# Substitutions in a minibinder against a Pseudomonadota transporter

The site on this target, a transporter from Pseudomonadota (possibly a single domain of it), posed a mixed chemical problem. Tryptophan, phenylalanine, prolines and isoleucines lay among charged side chains of both signs, so a binder had to cover nonpolar surface while accommodating polar groups.

Target sequence: MSTPETPPPAPPASKPTQPRNPLHGVTLEAMVVGLADYFGWDELGQQIPIRCFQIDPSVGSSLKFLRKTPWAREKVESLYLFMLRDQRRNAQD

Starting minibinder, 64 residues: MSEKEKKETIKEFDALDEILNKRYIKVKKEDGKSASGKRELAILAAKMIALQISLIKFIRLVNQ

Here is the predicted structure of the unmutated complex.
């Protein structure tokens, strides 16, 4: 039984390419697994129409493509943030 | 279409995607915050999305 009210500690000493990352500590793998669990591969592939989400989808093949493809990573990150907001809204209702 | 021909066609799609992706990465690093850079990134992303959609259609067609 835990409460998530503790404010986050100071960011770790890292060199991000962006000034602030709201996904701090969230791996790309965790985002793909979370999105696939929440939406299913079919809906995920409709939201982001890439081969690795529509043709024999798997976490492994998705990570391979996303690691080299920044525009697709940006879409995944945006959808993951949407999912988190959606989950928070549903938990408050 | 033979399995070799399917693989060769997929390799051509992947090669075009790689060219566009390398350009995307370069523009994002060098000019990603300017209005003209953001416009070029949007155009490149749209081209790569269209290429992905075409590749998906090809794969589904040849696997019928």
């Amino acid at each position: 039984m835990s409460t998530p009210e503790t404010p986050p500690p100071a960011p770790p000493a890292s060199k991000p390419t962006q000034p602030r990352n709201p996904l701090h500590g969230v791996t790309l793998e965790a985002m793909v697994v979370g999105l696939a669990d929440y939406f299913g591969w079919d809906e995920l592939g409709q939201q982001i129409p890439i081969r690795c989400f529509q043709i024999d989808p798997s976490v492994g093949s998705s990570l391979k493509f996303l690691r080299k493809t920044p525009w697709a990573r940006e879409k995944v990150e945006s959808l993951y943030l949407f999912m988190l907001r959606d989950q928070r809204r549903n938990a408050q209702d | 279409m033979s399995e070799k021909e399917k693989k060769e066609t997929i390799k051509e799609f992947d090669a075009l995607d790689e060219i566009l992706n390398k350009r995307y990465i370069k523009v994002k690093k060098e000019d990603g915050k300017s209005a003209s850079g953001k416009r070029e990134l949007a155009i490149l992303a749209a081209k790569m999305i269209a290429l992905q959609i075409s590749l998906i259609k090809f794969i589904r067609l040849v696997n019928q």

All structures and outcomes here were computed with a structural model, and none was verified by measurement.

In the starting design, binder helix 1 ran past target K68, P70, W71 and E74 and also reached target R51. Helix 2 lay against target W71, F65 and the stretch from P49 to I55. Each mutant was made from, and compared with, the best design so far, called the parent sequence.

## 1. Y24R and R60H

Once Y24R and R60H were introduced, the predicted interaction with the target weakened sharply. In the parent sequence, Y24 on helix 1 rested on target P70 and W71 and hydrogen-bonded to E74, while binder R60 on helix 2 hydrogen-bonded to target Q54 and touched I55. The mutant could not be placed reliably. Losing either the tyrosine ring or the reach of R60 might have been responsible.

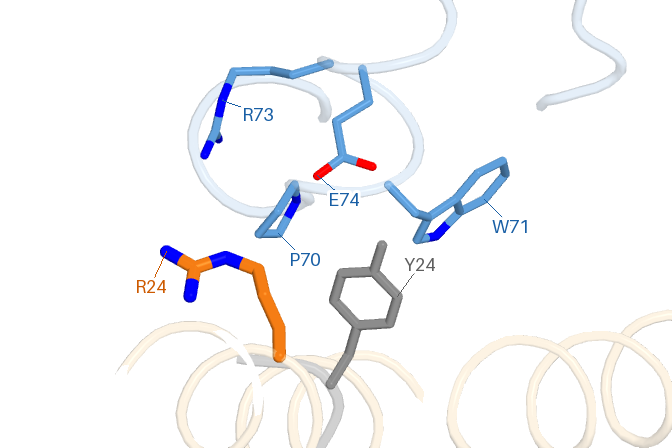
Y24R overlaid on the parent pose near target P70, W71 and E74, with the old side chain gray, the new one orange and target residues blue. These views use one predicted model apiece and draw its polar contacts as dashes; some don't hold up in repeat predictions, and the text doesn't count them.

## 2. I56N and R60T

Our calculations indicated that I56N with R60T strongly disfavored complex formation. Binder I56, on helix 2, had nestled against target I50, R51 and Q54, and no dependable binding mode emerged for the mutant. Asparagine put a polar amide at a packing position, and threonine was probably too short to keep the bond from position 60 to target Q54. The two effects could not be separated.

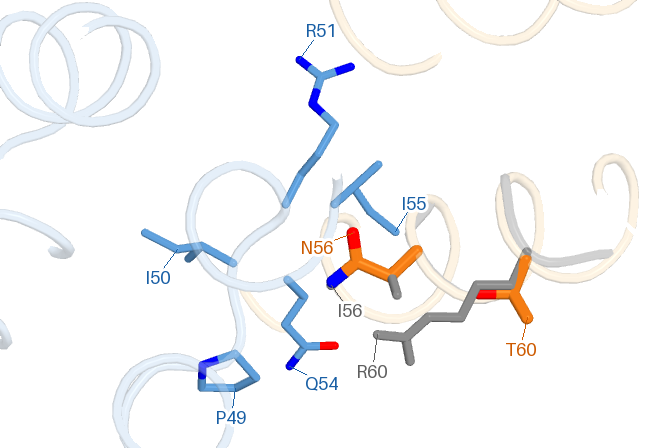
I56N and R60T overlaid on the parent pose, with target I50, R51, Q54 and I55.

## 3. N21Y

My guess from the model was that N21Y greatly weakened binding. Binder N21, on helix 1, had hydrogen-bonded to the backbone of target K68, whereas the mutant's placement was uncertain. A backbone partner has little freedom to move, so the much larger tyrosine probably could not fit and bond where the compact amide had.

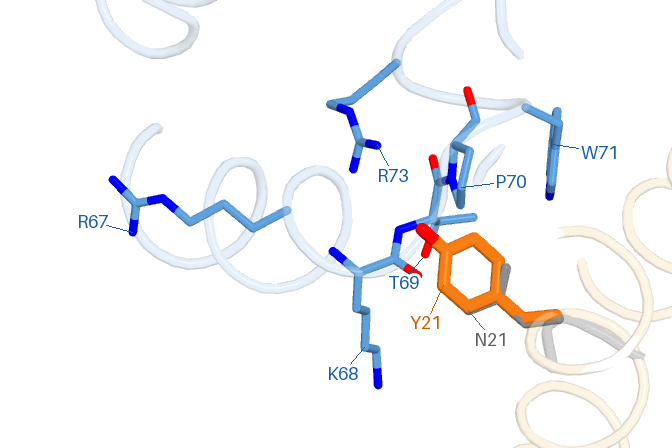
N21Y overlaid on the parent pose, with target K68, T69, P70 and W71.

## 4. D14E and K28L

For predicted binding to the target, D14E with K28L was very harmful. Both helix 1 positions had formed salt bridges, D14 with target R51 and K28 with target E74. Leucine removed the charge needed for one bridge, and glutamate lengthened a partner in the other. With no trustworthy complex to inspect, this mutant did not show which mattered.

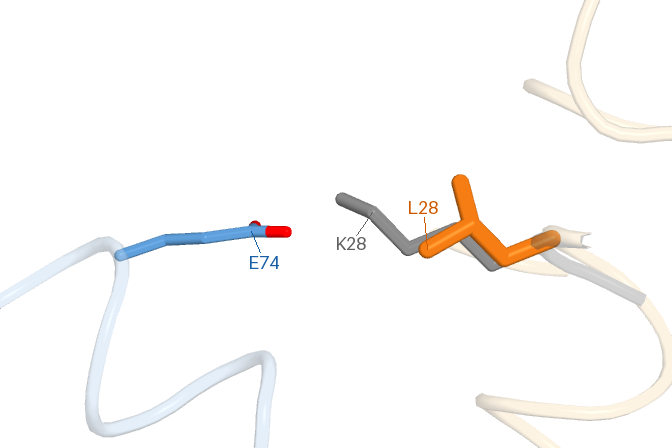
K28L overlaid on the parent pose beside target E74.

## 5. K28T and R60P

Note on K28T with R60P: predicted affinity fell steeply. The model found no convincing arrangement of the chains. Threonine could not replace the salt bridge to target E74, and proline could not reproduce the arginine's hydrogen bond to target Q54. Proline also lacks a backbone NH and may have distorted the end of binder helix 2, though neither substitution could be blamed individually.

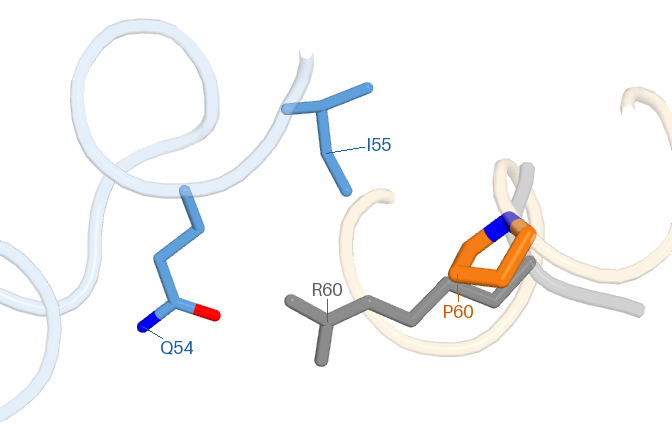
R60P with target Q54 and I55.

## 6. D14E

Once D14E was introduced alone, the modelled interaction weakened severely. The aspartate had paired with target R51, and although glutamate kept the charge, the binder no longer had a well-defined position. One extra methylene may have upset the geometry, but the contacts did not explain so large a loss. Since D14E was this damaging by itself, mutant 4 said little about K28L.

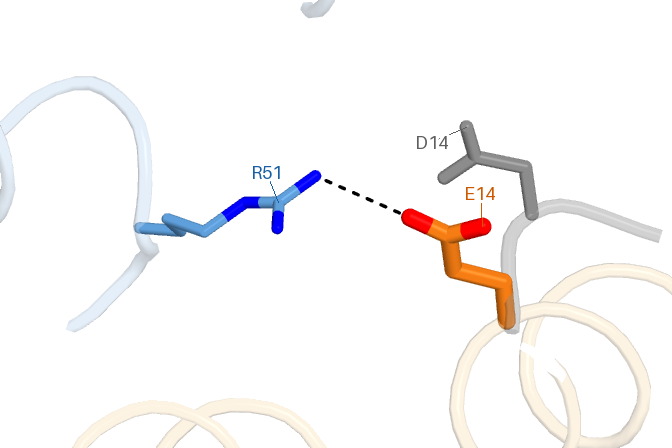
D14E with target R51.

## 7. Y24A

Our calculations indicated that Y24A heavily disfavored complex formation. Alanine removed both the ring that had covered target P70 and W71 and the hydroxyl that had bonded to E74, and no reliable complex was obtained. Aromatic rings stack well on proline, so this single substitution suggested that binder Y24 was an anchor.

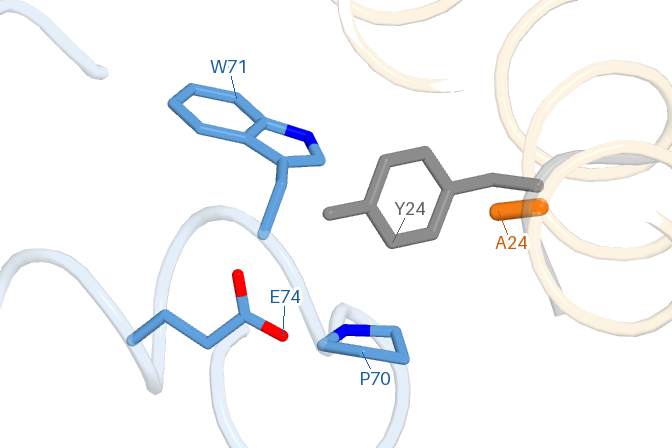
Y24A overlaid on the parent pose, with target P70, W71 and E74.

## 8. M48E

My reading of the prediction was that M48E weakened binding drastically. Binder M48, on helix 2, had lain against target W71, and the mutant did not settle convincingly on the target. A likely reason was the cost of stripping water from a carboxylate beside the largely nonpolar indole ring.

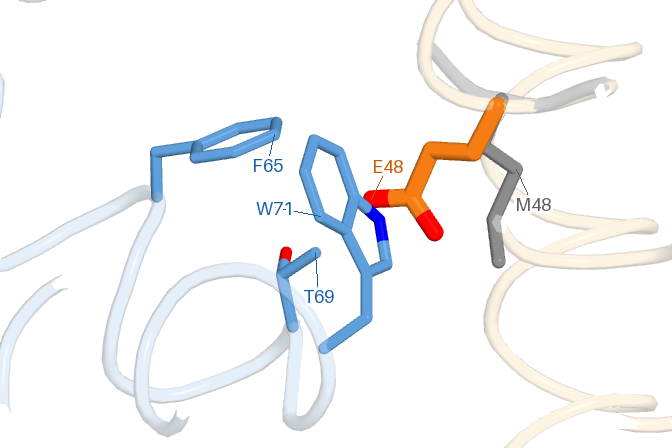
M48E overlaid on the parent pose, with target F65, T69 and W71.

## 9. D17Q

For predicted binding, D17Q was beneficial, and this mutant became the parent sequence. On helix 1, the aspartate had only grazed target F65, and the glutamine only grazed target W71. Binder A45 meanwhile lost its contact with that tryptophan. These contacts did not explain the gain, although removing a charge near two aromatic rings may have helped.

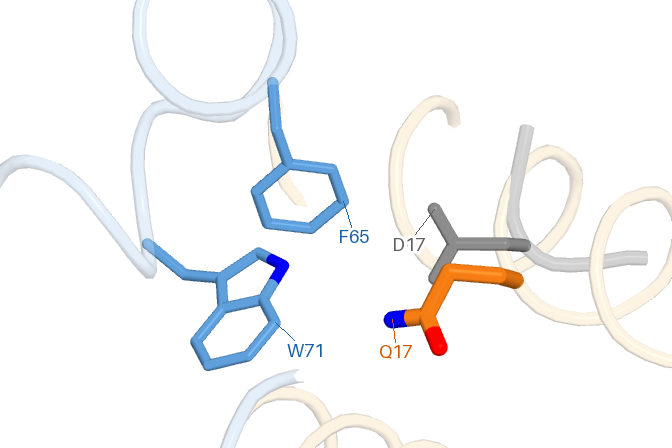
D17Q with target F65 and W71.

## 10. I49E

Note on I49E: computed affinity improved, and the substitution was carried forward with D17Q. The isoleucine on binder helix 2 had contacted only target W71. Glutamate kept that contact, added one with target P49 and formed a salt bridge with target K75. It probably suited this spot because its methylenes could still pack while its carboxylate met an opposite charge.

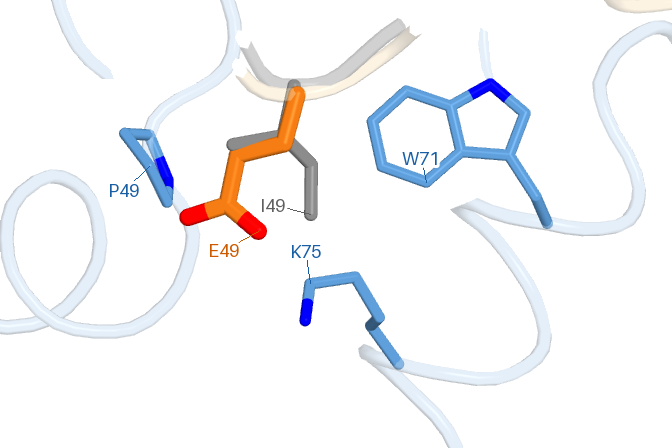
I49E with target P49, W71 and K75.

## 11. Q52T

Once Q52T was introduced, the predicted interaction became much weaker. In the parent sequence, Q52 on helix 2 sat against target I50 and W71 and hydrogen-bonded to the backbone of R51. Threonine retained only the contact with target I50. Though polar, it was apparently too short to reach the other two partners.

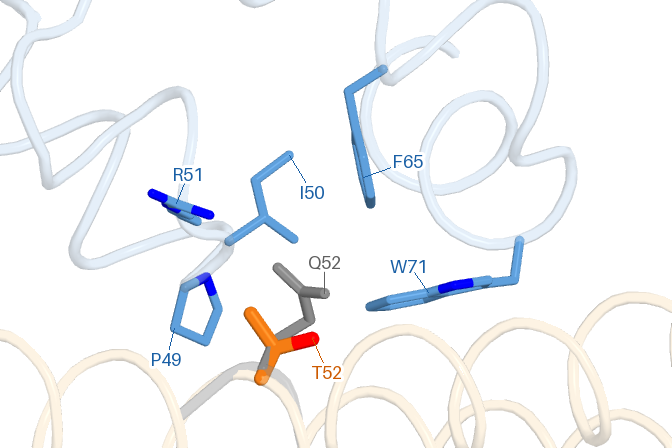
Q52T with target I50, R51, F65 and W71.

## 12. Q52M

Our calculations indicated that Q52M disfavored complex formation. Methionine lay against target I50, R51 and F65, but gave up the W71 contact and the hydrogen bond to the R51 backbone. The loss was milder than with threonine, suggesting that a side chain of glutamine's length preserved useful packing without making up for the amide.

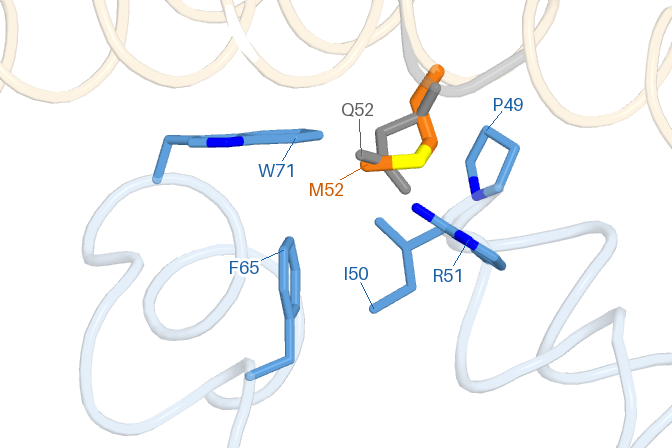
Q52M with target I50, R51, F65 and W71.

## 13. I56L

My guess from the model was that I56L weakened binding. Leucine kept the contacts with target I50, R51 and Q54 and added P49 and I55, while binder I59 lost touch with target R51. Moving the branch point may have disturbed neighboring packing along helix 2. Touching more of the target did not amount to a better fit.

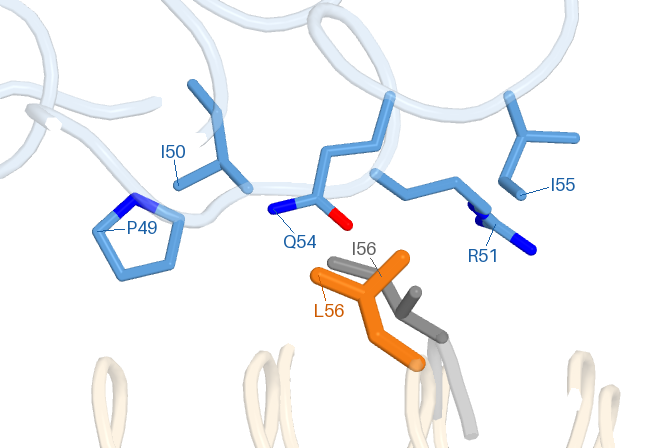
I56L with target P49, I50, R51, Q54 and I55.

## 14. M48L

For predicted binding, M48L was essentially inconsequential, and the parent sequence was retained. Leucine leaned on target W71 as methionine had, although binder N21 lost a contact with target T69. One nonpolar side chain seemed to serve about as well as the other here.

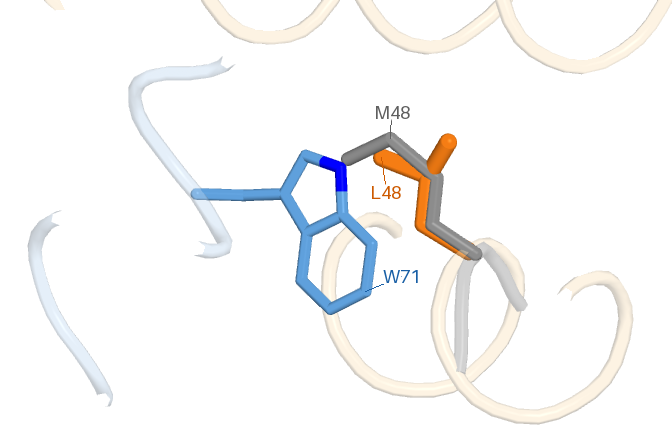
M48L with target W71.

## 15. M48Q

Note on M48Q: expected affinity stayed about as it was, and the substitution was not kept. Glutamine also rested on target W71, and binder Q52 gained a contact with target F65. Tolerance of a neutral amide suggested that charge had been the trouble with the similarly sized glutamate in mutant 8, although that mutant had a different parent sequence.

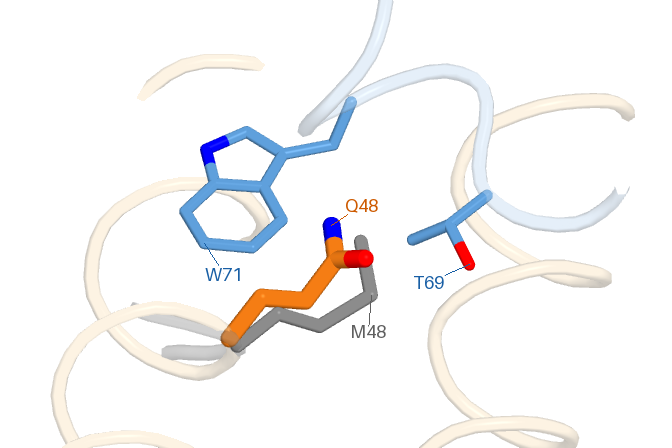
M48Q with target T69 and W71.

## 16. Q52Y

Once Q52Y was introduced, the modelled interaction weakened greatly. No credible placement was found. Tyrosine was probably too bulky for the space glutamine had occupied by target I50 and W71, and poorly shaped to bond to the R51 backbone. Shorter, nonpolar and aromatic replacements had thus all fared worse than binder Q52.

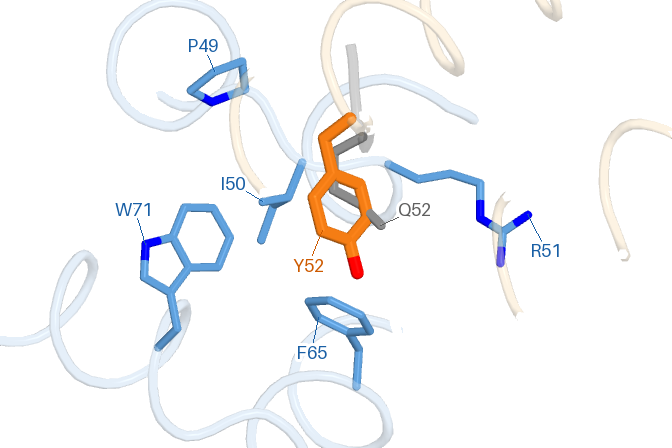
Q52Y with target I50, R51, F65 and W71.

## 17. Q17M and M48G

Our calculations indicated that Q17M with M48G favored complex formation, and both entered the parent sequence. Binder M17 pressed against target W71, which glutamine had merely brushed, while G48 gave up nearly all of the old methionine's contact with that ring. Binder N21 gained hydrogen bonds to target T69 and W71 and a contact with P70. Shifting the methionine from helix 2 to helix 1 may have let helix 1 sit more snugly, but neither substitution could be credited alone.

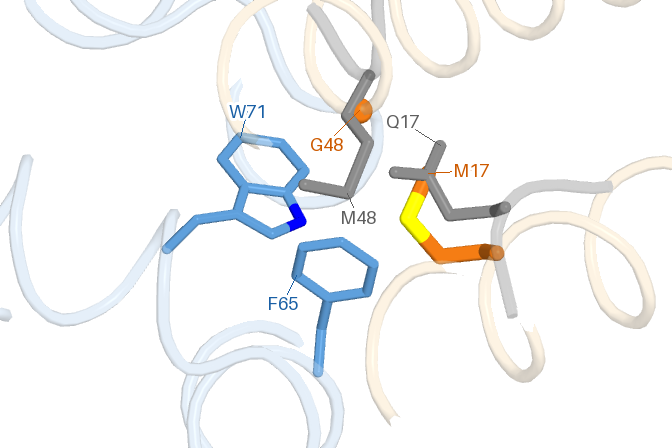
Q17M and M48G with target F65 and W71.

## 18. Y24K

My reading of the prediction was that Y24K weakened binding severely. Binder Y24 had been in contact with target P70, W71 and E74, hydrogen-bonding to the last, and the mutant's position was unresolved. Lysine could in principle have paired with target E74, but like arginine and alanine it lacked the aromatic ring that this surface appeared to need.

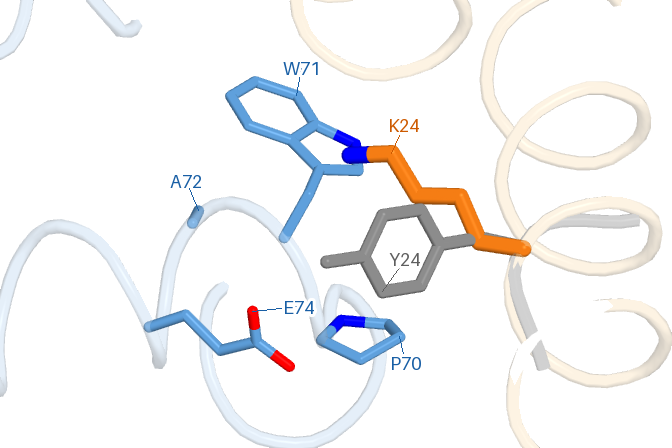
Y24K overlaid on the parent pose, with target P70, W71 and E74.

## Final design

The best design was mutant 17, which differed from the start by D17M (by way of D17Q), M48G and I49E. It was predicted to bind far better than the starting design, and its interface was modelled with confidence.

Final sequence: MSEKEKKETIKEFDALMEILNKRYIKVKKEDGKSASGKRELAILAAKGEALQISLIKFIRLVNQ

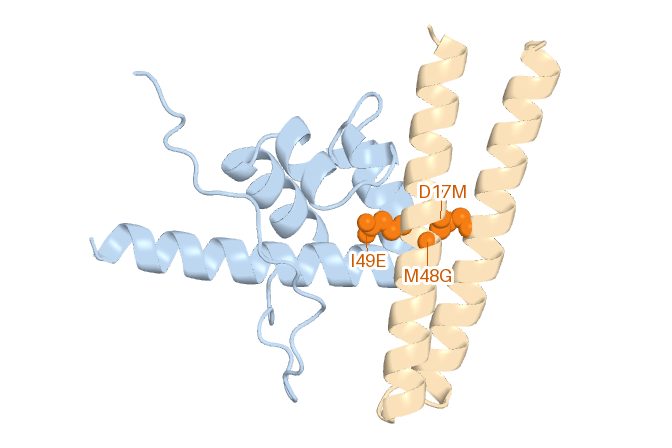
The final complex, with the target pale blue, the binder pale orange and the side chains that differ from the start as orange spheres.

## What the predictions favored

On binder helix 1, the predictions favored tyrosine at 24 to cover target P70 and W71 and bond to E74, and a compact asparagine at 21 to bond to the target's K68 backbone, T69 and W71. Binder position 17 did better uncharged, ending as a methionine against target W71 in combination with glycine at 48.

On helix 2, they favored glutamate at 49 to pair with target K75, glutamine at 52 to reach the backbone of target R51, and isoleucine over leucine at 56. Binder position 48 accepted several neutral side chains.

Binder I25, A45, I53, L55 and I59 supplied further nonpolar packing but were never varied. Binder K28 and R60 kept their polar links to target E74 and Q54, but were only changed in double mutants, so their individual worth remained unknown.

The changes to avoid in the binder were loss of the ring at 24, a bulky aromatic at 21 or 52, loss of the amide at 52, and a negative charge at 48. D14E was also strongly disfavored in the starting design, although D14 was not among the final contacts. Near target W71, the predictions appeared to favor an acidic side chain only where it had a positive partner within reach.